# Side-chain changes in a nanobody against a HAD-superfamily hydrolase

A surface that mixes hydrophobic side chains, acidic groups and exposed backbone poses a chemical problem: a binder has to cover the greasy parts while compensating polar groups for the water they lose. Here that surface belongs to a HAD-superfamily hydrolase, subfamily IA, variant 3.

Target: MAQPRLMIFDCDGVLVDSEPLAAKAYERVYEKHGMPGVHGGIIAQCIGMKQSDIIVKIKELTGHQFPPTADGDIWAETKLLFSEELKPTPGIAPFLGGLAGDRCVASSSSVERINHSLSVTGLSRFFGDAIFSSSMVKNGKPAPDIFLYAAEKMGAKPADCIVVEDSPFGVQGAVAAGMIAIGYTGGGHTYPEHGARLKAAGADFVCADWHEVSRQLAGLGVPARVSGGWGSGGESSHRAGPIPPRGN

Starting nanobody: QGQLVESGGGLVQPGGSLRLSCADAGDTSNSGFMAWYRQAPGKERELVARIHVNGIIIYADFVKGRFTISRDNAKSTLYLQMNSLKPEDTAMYYCARNDVYIPRGTSKQYWGQGTRVTVSA

The two are predicted to dock like this:
């Protein structure tokens, strides 16, 4: 059985439960500029898009023309909300701790947003410098560019990569890249048709939580870290060092 | 260029078997995967099975061990062995190849014209 060598994770809606907060940030900033009515339902139609495309889509749906001089306001509000409220998706940290192989992030978000998201949720330690943004490639999702770029930089063949994505655009990009695509529906922004849309976009599997992802990886022969022994109450084999302070 | 030609479809009774073939005359040196899809009347096209170039095989949930995808690289042919066929398997079956061009960061998907499978008493 072939063993995939690289896991590629989307950030928003996969590693961090950010989409509800990002939607709130857009709504607040548009309201501050006298453009009310940019509700979560409108932003839900923009999942997986970069900010410039989201602004165009909002204009299409609402008629609101966002002032170019305020582009930084979206990120400023998003950063505040993330610092206060952003959580990792349930179960992601134990999952990453059990993952033996190489991993990286491939996201439509800016490098600054990716790093901030991972920092405030305590996930930075799992990825290091293996962070890739659509700003580094010519074409964003659903084009395969970001996934092929990530595989190249990590020294992996596309056929040896598994992508975890929550958006139809991202799943399409992963399939176009010749990679195994896992659709993830465990984010707080999920909706009744979410899994069906990911499957229609070409996902090989659809998983509602990280336990289901682990089960699919085991079926594909992806190795897990070996724990240091028996005893369901002991967790000692995979890290030594100071325990970080808990945040509020 | 994509030159995928399916064959092996036909009429079969429930519980019967068919073997679909997909001859691929194109250059497969850049292939990422090959797959079988199907489309029943009035329904969307859906994945049946996918075989990745590294040998990993993915089956749709509805297959339930009844179908087997395989590839003969020497003959450049993809197969789908379909056993224990049910009326709900009635559809047009399409072969597909997805090529990935790493230096350019692009991909292209090629489709055959399809072969019809009908499962009825």
């Amino acid at each position: 059985m072939a063993q995939p060598r690289l896991m590629i994770f989307d950030c928003d809606g996969v590693l961090v439960d950010s989409e509800p907060l990002a939607a709130k940030a857009y709504e607040r900033v548009y309201e501050k500029h006298g453009m009310p009515g940019v509700h979560g339902g409108i932003i839900a139609q923009c999942i997986g898009m970069k900010q410039s495309d989201i602004i165009v889509k909002i204009k299409e749906l609402t008629g609101h023309q966002f002032p170019p001089t305020a582009d930084g306001d979206i990120w400023a509000e998003t950063k505040l909300l993330f610092s206060e409220e952003l959580k990792p998706t349930p179960g992601i940290a134990p999952f990453l701790g059990g993952l033996a192989g190489d991993r990286c992030v491939a996201s439509s978000s800016s490098v600054e947003r990716i790093n901030h998201s991972l920092s405030v949720t305590g996930l930075s330690r799992f990825f290091g410098d293996a962070i890739f943004s659509s700003s580094m490639v010519k074409n964003g999702k659903p084009a395969p560019d970001i996934f092929l770029y990530a595989a190249e930089k990590m020294g992996a063949k596309p056929a040896d990569c598994i992508v975890v994505e929550d958006s139809p655009f991202g799943v399409q990009g992963a399939v176009a890249a010749g990679m195994i695509a896992i659709g993830y529906t465990g984010g707080g922004h999920t909706y009744p048709e979410h899994g069906a849309r990911l499957k229609a976009a070409g996902a090989d599997f659809v998983c509602a939580d990280w336990h289901e992802v682990s089960r699919q990886l085991a079926g594909l022969g992806v190795p897990a870290r070996v724990s240091g022994g028996w005893g369901s109450g002991g967790e000692s084999s995979h890290r030594a060092g100071p325990i970080p302070p808990r945040g509020n | 260029q994509g030159q995928l030609v399916e064959s092996g479809g036909g009429l079969v009774q429930p519980g019967g078997s068919l073997r679909l073939s997909c001859a691929d005359a194109g250059d497969t040196s850049n292939s990422g995967f090959m797959a079988w899809y199907r489309q029943a009347p009035g329904k969307e096209r859906e994945l049946v099975a996918r075989i990745h170039v590294n040998g990993i095989i993915i089956y749709a949930d509805f297959v339930k061990g009844r179908f087997t995808i395989s590839r003969d690289n020497a003959k450049s042919t993809l197969y789908l062995q379909m056993n224990s066929l049910k009326p709900e398997d009635t559809a047009m079956y399409y072969c597909a190849r997805n090529d990935v061009y790493i230096p350019r960061g692009t991909s292209k998907q090629y489709w055959g014209q399809g072969t019809r499978v009908t499962v009825s008493a």

All structures and effects of sequence changes are computed predictions, not measurements. Numbering runs sequentially along each chain, without an antibody scheme.

## Asn54Phe

Asn54Phe, in CDR2, is predicted to be very harmful. The asparagine hydrogen-bonds to target Asp160 and the backbone of target Ala159. Phenylalanine can form neither bond and needs more room, although the variant has no reliable placement to confirm either explanation. The start remains the working design.

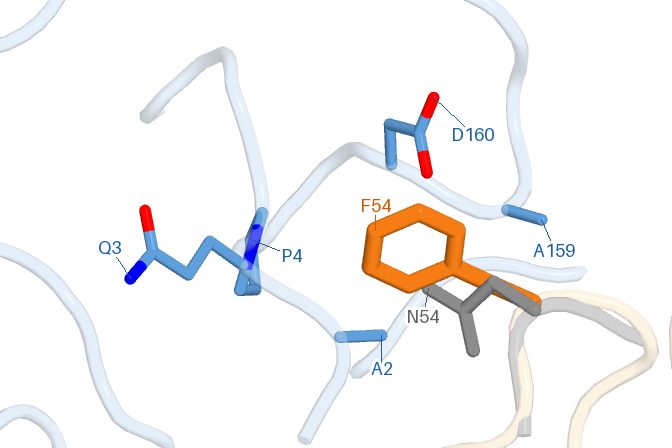
Asn54Phe overlaid on the earlier pose, with the old side chain gray, the new one orange and target residues, including Ala159 and Asp160, blue. Here and below, any dashes link polar atoms that lie close in one sampled model; some don't hold up in repeat predictions, and the text doesn't count them.

## Gly105Leu

With Gly105Leu in CDR3, the modelled interface improves greatly. Glycine only grazes the target, whereas leucine rests against target Leu148 and Tyr149, probably burying hydrophobic helix surface. Binder Ile102 also gains contact with target Leu148 and Glu152, while binder Asn98 loses a hydrogen bond. The change is kept.

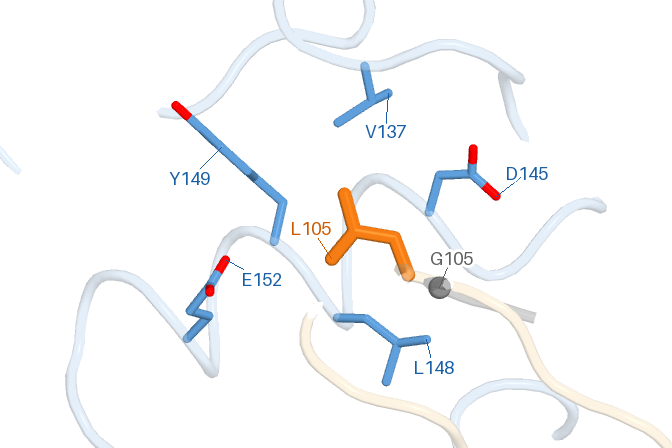
Gly105Leu beside target Leu148, Tyr149 and Glu152.

## Asn54Gly + Val100Ile

The predicted effect of Asn54Gly + Val100Ile is strongly negative. Glycine gives up the hydrogen bonds to target Ala159 and Asp160. In CDR3, isoleucine retains valine's contacts with target Leu148, Pro158 and Ala177 and adds Gly178. The lost bonds seem the likelier cause, but the changes are not separated. Neither is kept.

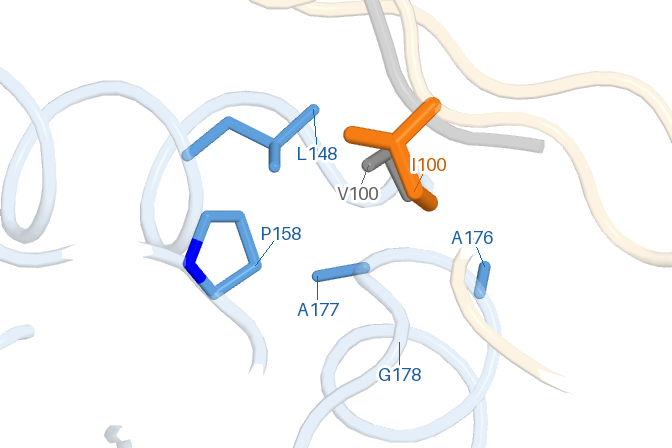
Val100Ile among target Leu148, Pro158, Ala177 and Gly178.

## His52Tyr + Asn54Tyr

With His52Tyr + Asn54Tyr, the modelled interface deteriorates sharply. Beforehand, histidine lies against target Ile180 and asparagine bonds to target Ala159 and Asp160. Two bulky rings may crowd CDR2, but the variant cannot be placed with confidence. The working design stands.

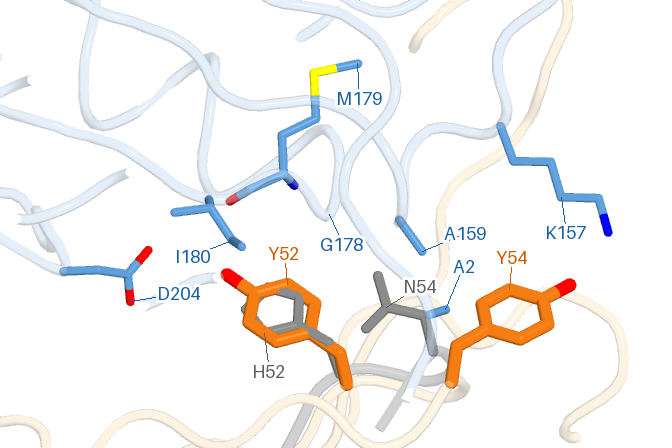
His52Tyr + Asn54Tyr overlaid on the earlier pose, near target Ala159, Ile180 and Asp204.

## Gly32Ala + Pro103Lys

Gly32Ala + Pro103Lys is predicted to be helpful. In CDR1, alanine turns a glancing contact with target Gly178 into packing. In CDR3, lysine brushes target Glu152, where proline has no steady partner, and binder Ile102 gains target Ala151. Closer packing, charge attraction or a freer loop could each contribute. Both changes carry forward.

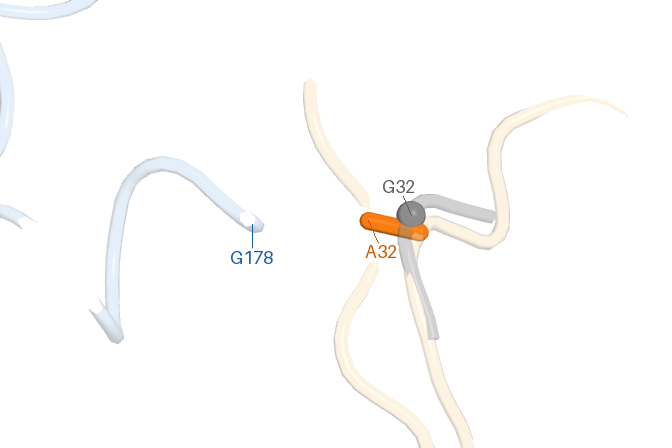
Gly32Ala next to target Gly178.

## Phe33Arg + Ile56Leu

The predicted effect of Phe33Arg + Ile56Leu is positive. Phenylalanine in CDR1 lies against target Val175 and Gly178; arginine keeps the Val175 contact and hydrogen-bonds to its backbone. Leucine in CDR2 retains target Ile180 and Leu220 and also reaches Phe205.

Either gain may outweigh the losses, which include binder Ala32's packing and binder Asn54's bond to target Ala159. Both changes join the working design.

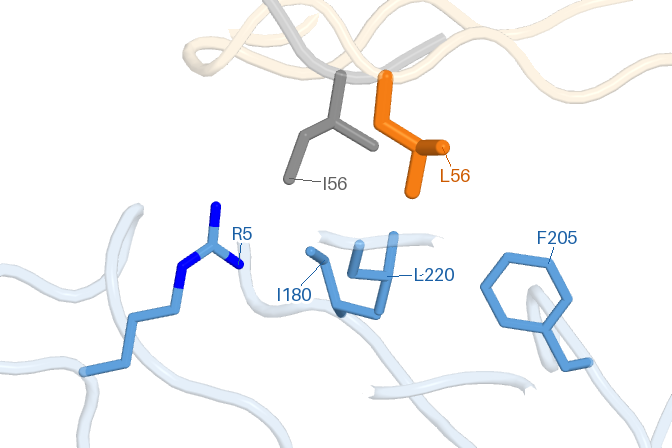
Ile56Leu with target Ile180, Phe205 and Leu220.

## Arg50His + Val53Trp

Arg50His + Val53Trp, both in CDR2, is predicted to be very harmful. Arginine forms a salt bridge with target Asp204 and bonds to the backbone of target Gly202; the shorter histidine manages only a hydrogen bond to Asp204. Tryptophan, despite its size, loses valine's contact with target Ala159. Either loss could matter, and the pair is dropped.

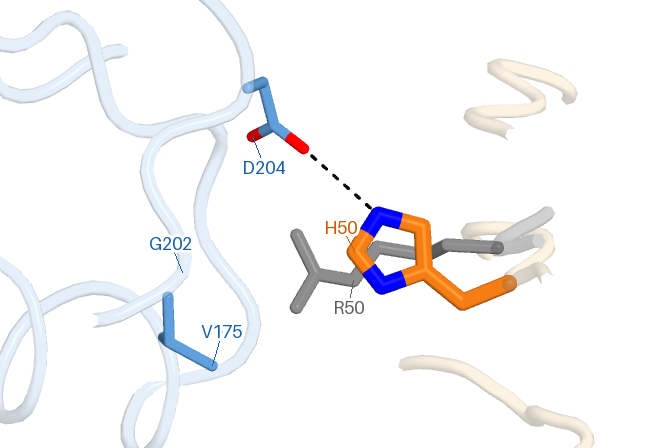
Arg50His near target Val175, Gly202 and Asp204.

## Tyr101Leu + Leu105Arg

The modelled interface deteriorates with Tyr101Leu + Leu105Arg. Binder position 101 loses a marginal contact with target Leu148. Arginine keeps target Tyr149 and forms a salt bridge with Glu152, but gives up Leu148, while binder Ile102 loses target Ala151 and Glu152. The new charge pair apparently fails to repay the lost packing, and neither change stays.

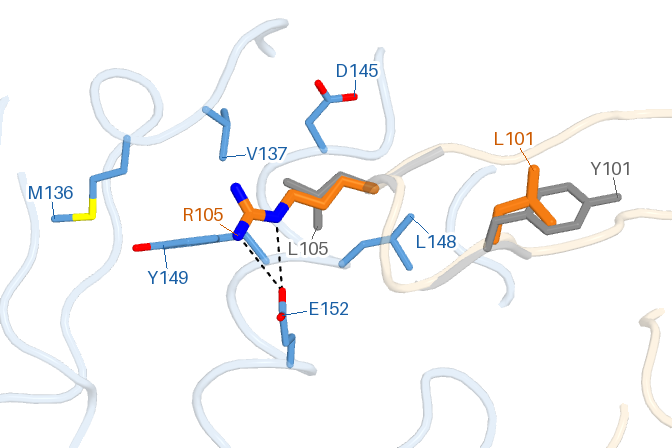
Tyr101Leu + Leu105Arg around target Leu148, Tyr149 and Glu152.

## His52Phe + Asn98Leu

His52Phe + Asn98Leu has a negative predicted effect. Phenylalanine still meets target Ile180 but lacks histidine's hydrogen bond to target Asp204. In CDR3, leucine touches target Ala176 without asparagine's bond to its backbone. Both trade polar recognition for packing, a plausible reason for the decline, and both are set aside.

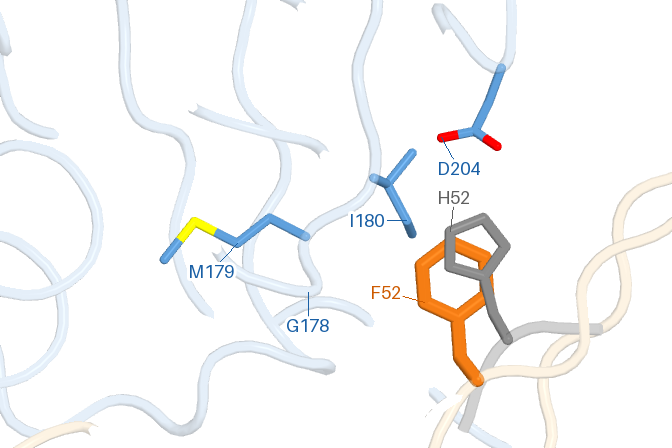
His52Phe beside target Met179, Ile180 and Asp204.

## Arg50Thr

Arg50Thr alone is predicted to be highly harmful. Short, neutral threonine scarcely reaches target Asp204, losing both the salt bridge and the bond to target Gly202. The nanobody shifts, and its Arg33 and Asn98 lose their bonds to the target backbone, suggesting that Arg50 anchors the pose. Arginine stays.

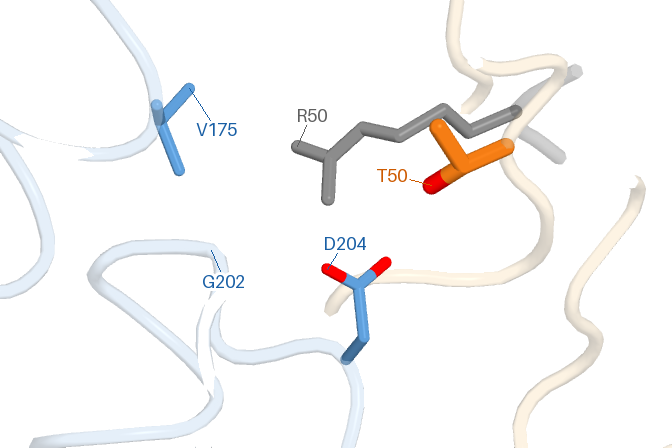
Arg50Thr with target Val175, Gly202 and Asp204.

## Arg50Asn

With Arg50Asn, the modelled interface deteriorates severely. Asparagine hydrogen-bonds to target Asp204, but supplies neither the charge nor the bond to target Gly202, and binder Arg33 loses target Val175. A neutral hydrogen bond seems insufficient here, and the working design is unchanged.

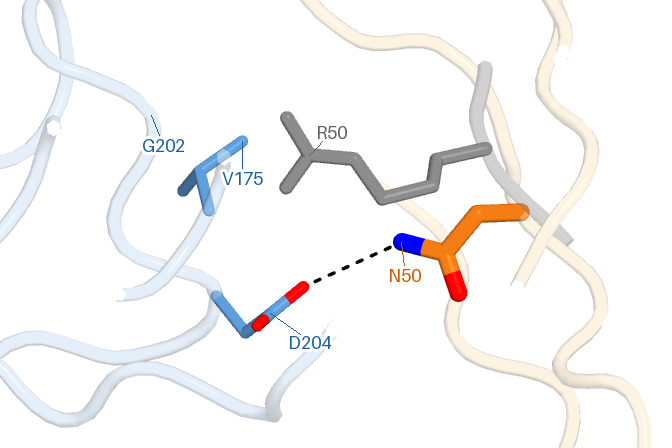
Arg50Asn alongside target Val175, Gly202 and Asp204.

## Arg50Lys + Ile102Met

The predicted effect of Arg50Lys + Ile102Met is strongly negative. Lysine preserves the links to target Gly202 and Asp204, while methionine keeps target Ala151, Glu152 and Pro158 and adds Leu148. Binder Arg33 and Val100 lose some packing, but the contacts do not explain so large a decline. The pair is discarded.

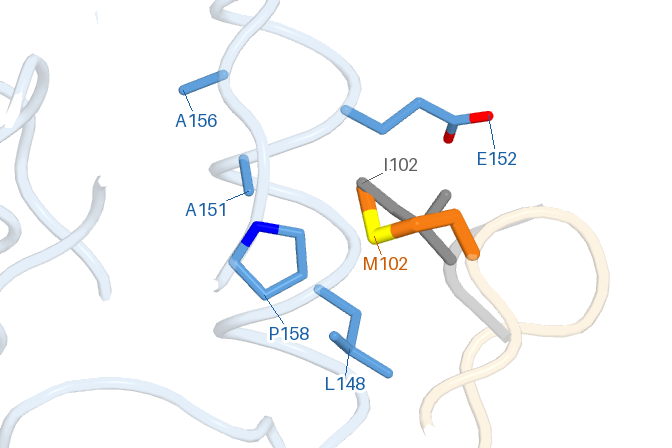
Ile102Met among target Leu148, Ala151, Glu152 and Pro158.

## His52Lys + Ile102Val

His52Lys + Ile102Val is predicted to be very harmful. Lysine replaces a ring that meets target Ile180 and Asp204, and valine shortens a side chain lying on target Ala151, Glu152 and Pro158. No dependable pose emerges, so the cause is unresolved. Neither change is adopted.

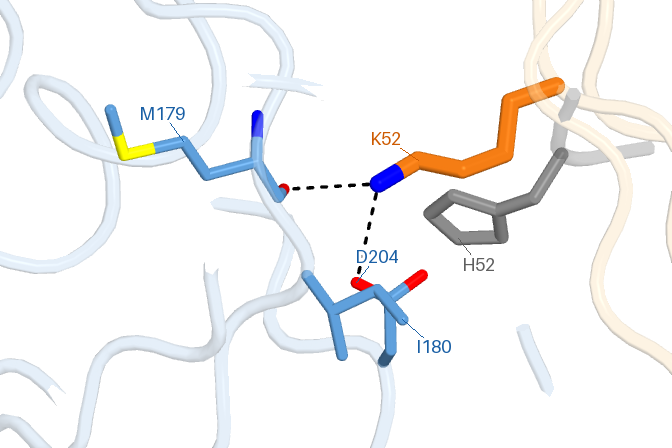
His52Lys near target Met179, Ile180 and Asp204.

## Arg33Gln

With Arg33Gln, the modelled interface deteriorates. Glutamine only skims target Val175, Gly178 and Met179, losing arginine's packing and backbone bond at Val175. Arginine's longer reach probably suits this spot, and it is retained.

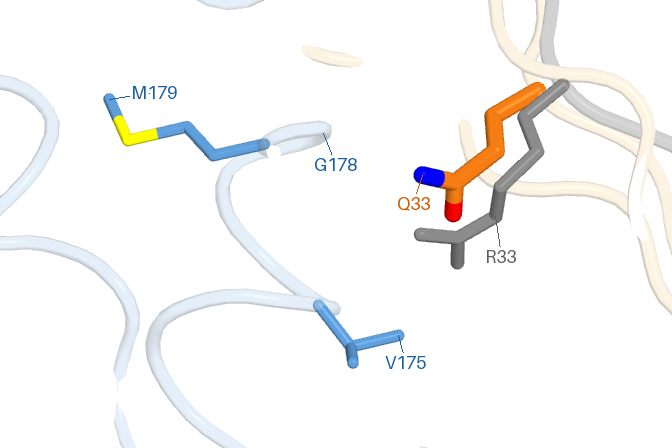
Arg33Gln beside target Val175, Gly178 and Met179.

## The resulting design and what the target favors

The best design carries Gly32Ala + Phe33Arg + Ile56Leu + Pro103Lys + Gly105Leu. Its interface is modelled with confidence and ranks far above that of the start.

Final nanobody: QGQLVESGGGLVQPGGSLRLSCADAGDTSNSARMAWYRQAPGKERELVARIHVNGLIIYADFVKGRFTISRDNAKSTLYLQMNSLKPEDTAMYYCARNDVYIKRLTSKQYWGQGTRVTVSA

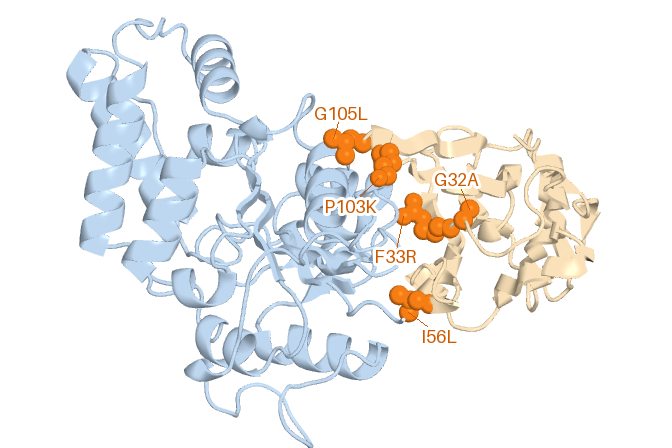
The final complex, with the target pale blue, the binder pale orange and side chains that differ from the start as orange spheres.

The predictions favor a polar core, with binder Arg50 and His52 engaging target Asp204. Binder Arg50 also bonds to the target backbone at Gly202, as Arg33 does at Val175 and as Asn98 and Ser107 do at Ala176.

On either side, they favor aliphatic side chains. Binder Leu56 and Ile58 cover the patch around target Ile180 and Phe205, while binder Val100, Ile102 and Leu105 cover the region around target Leu148, Tyr149 and Pro158. Leucine at 105 is the only gain isolated by a single change.

The predictions argue against shorter, neutral replacements for binder Arg50 or Arg33. They also disfavor aromatic rings at 54, although Asn54 is not among the final design's main contacts. Less certainly, because the evidence comes from paired changes, they discourage exchanging core hydrogen bonds for hydrophobic contact, or CDR3 packing for a salt bridge.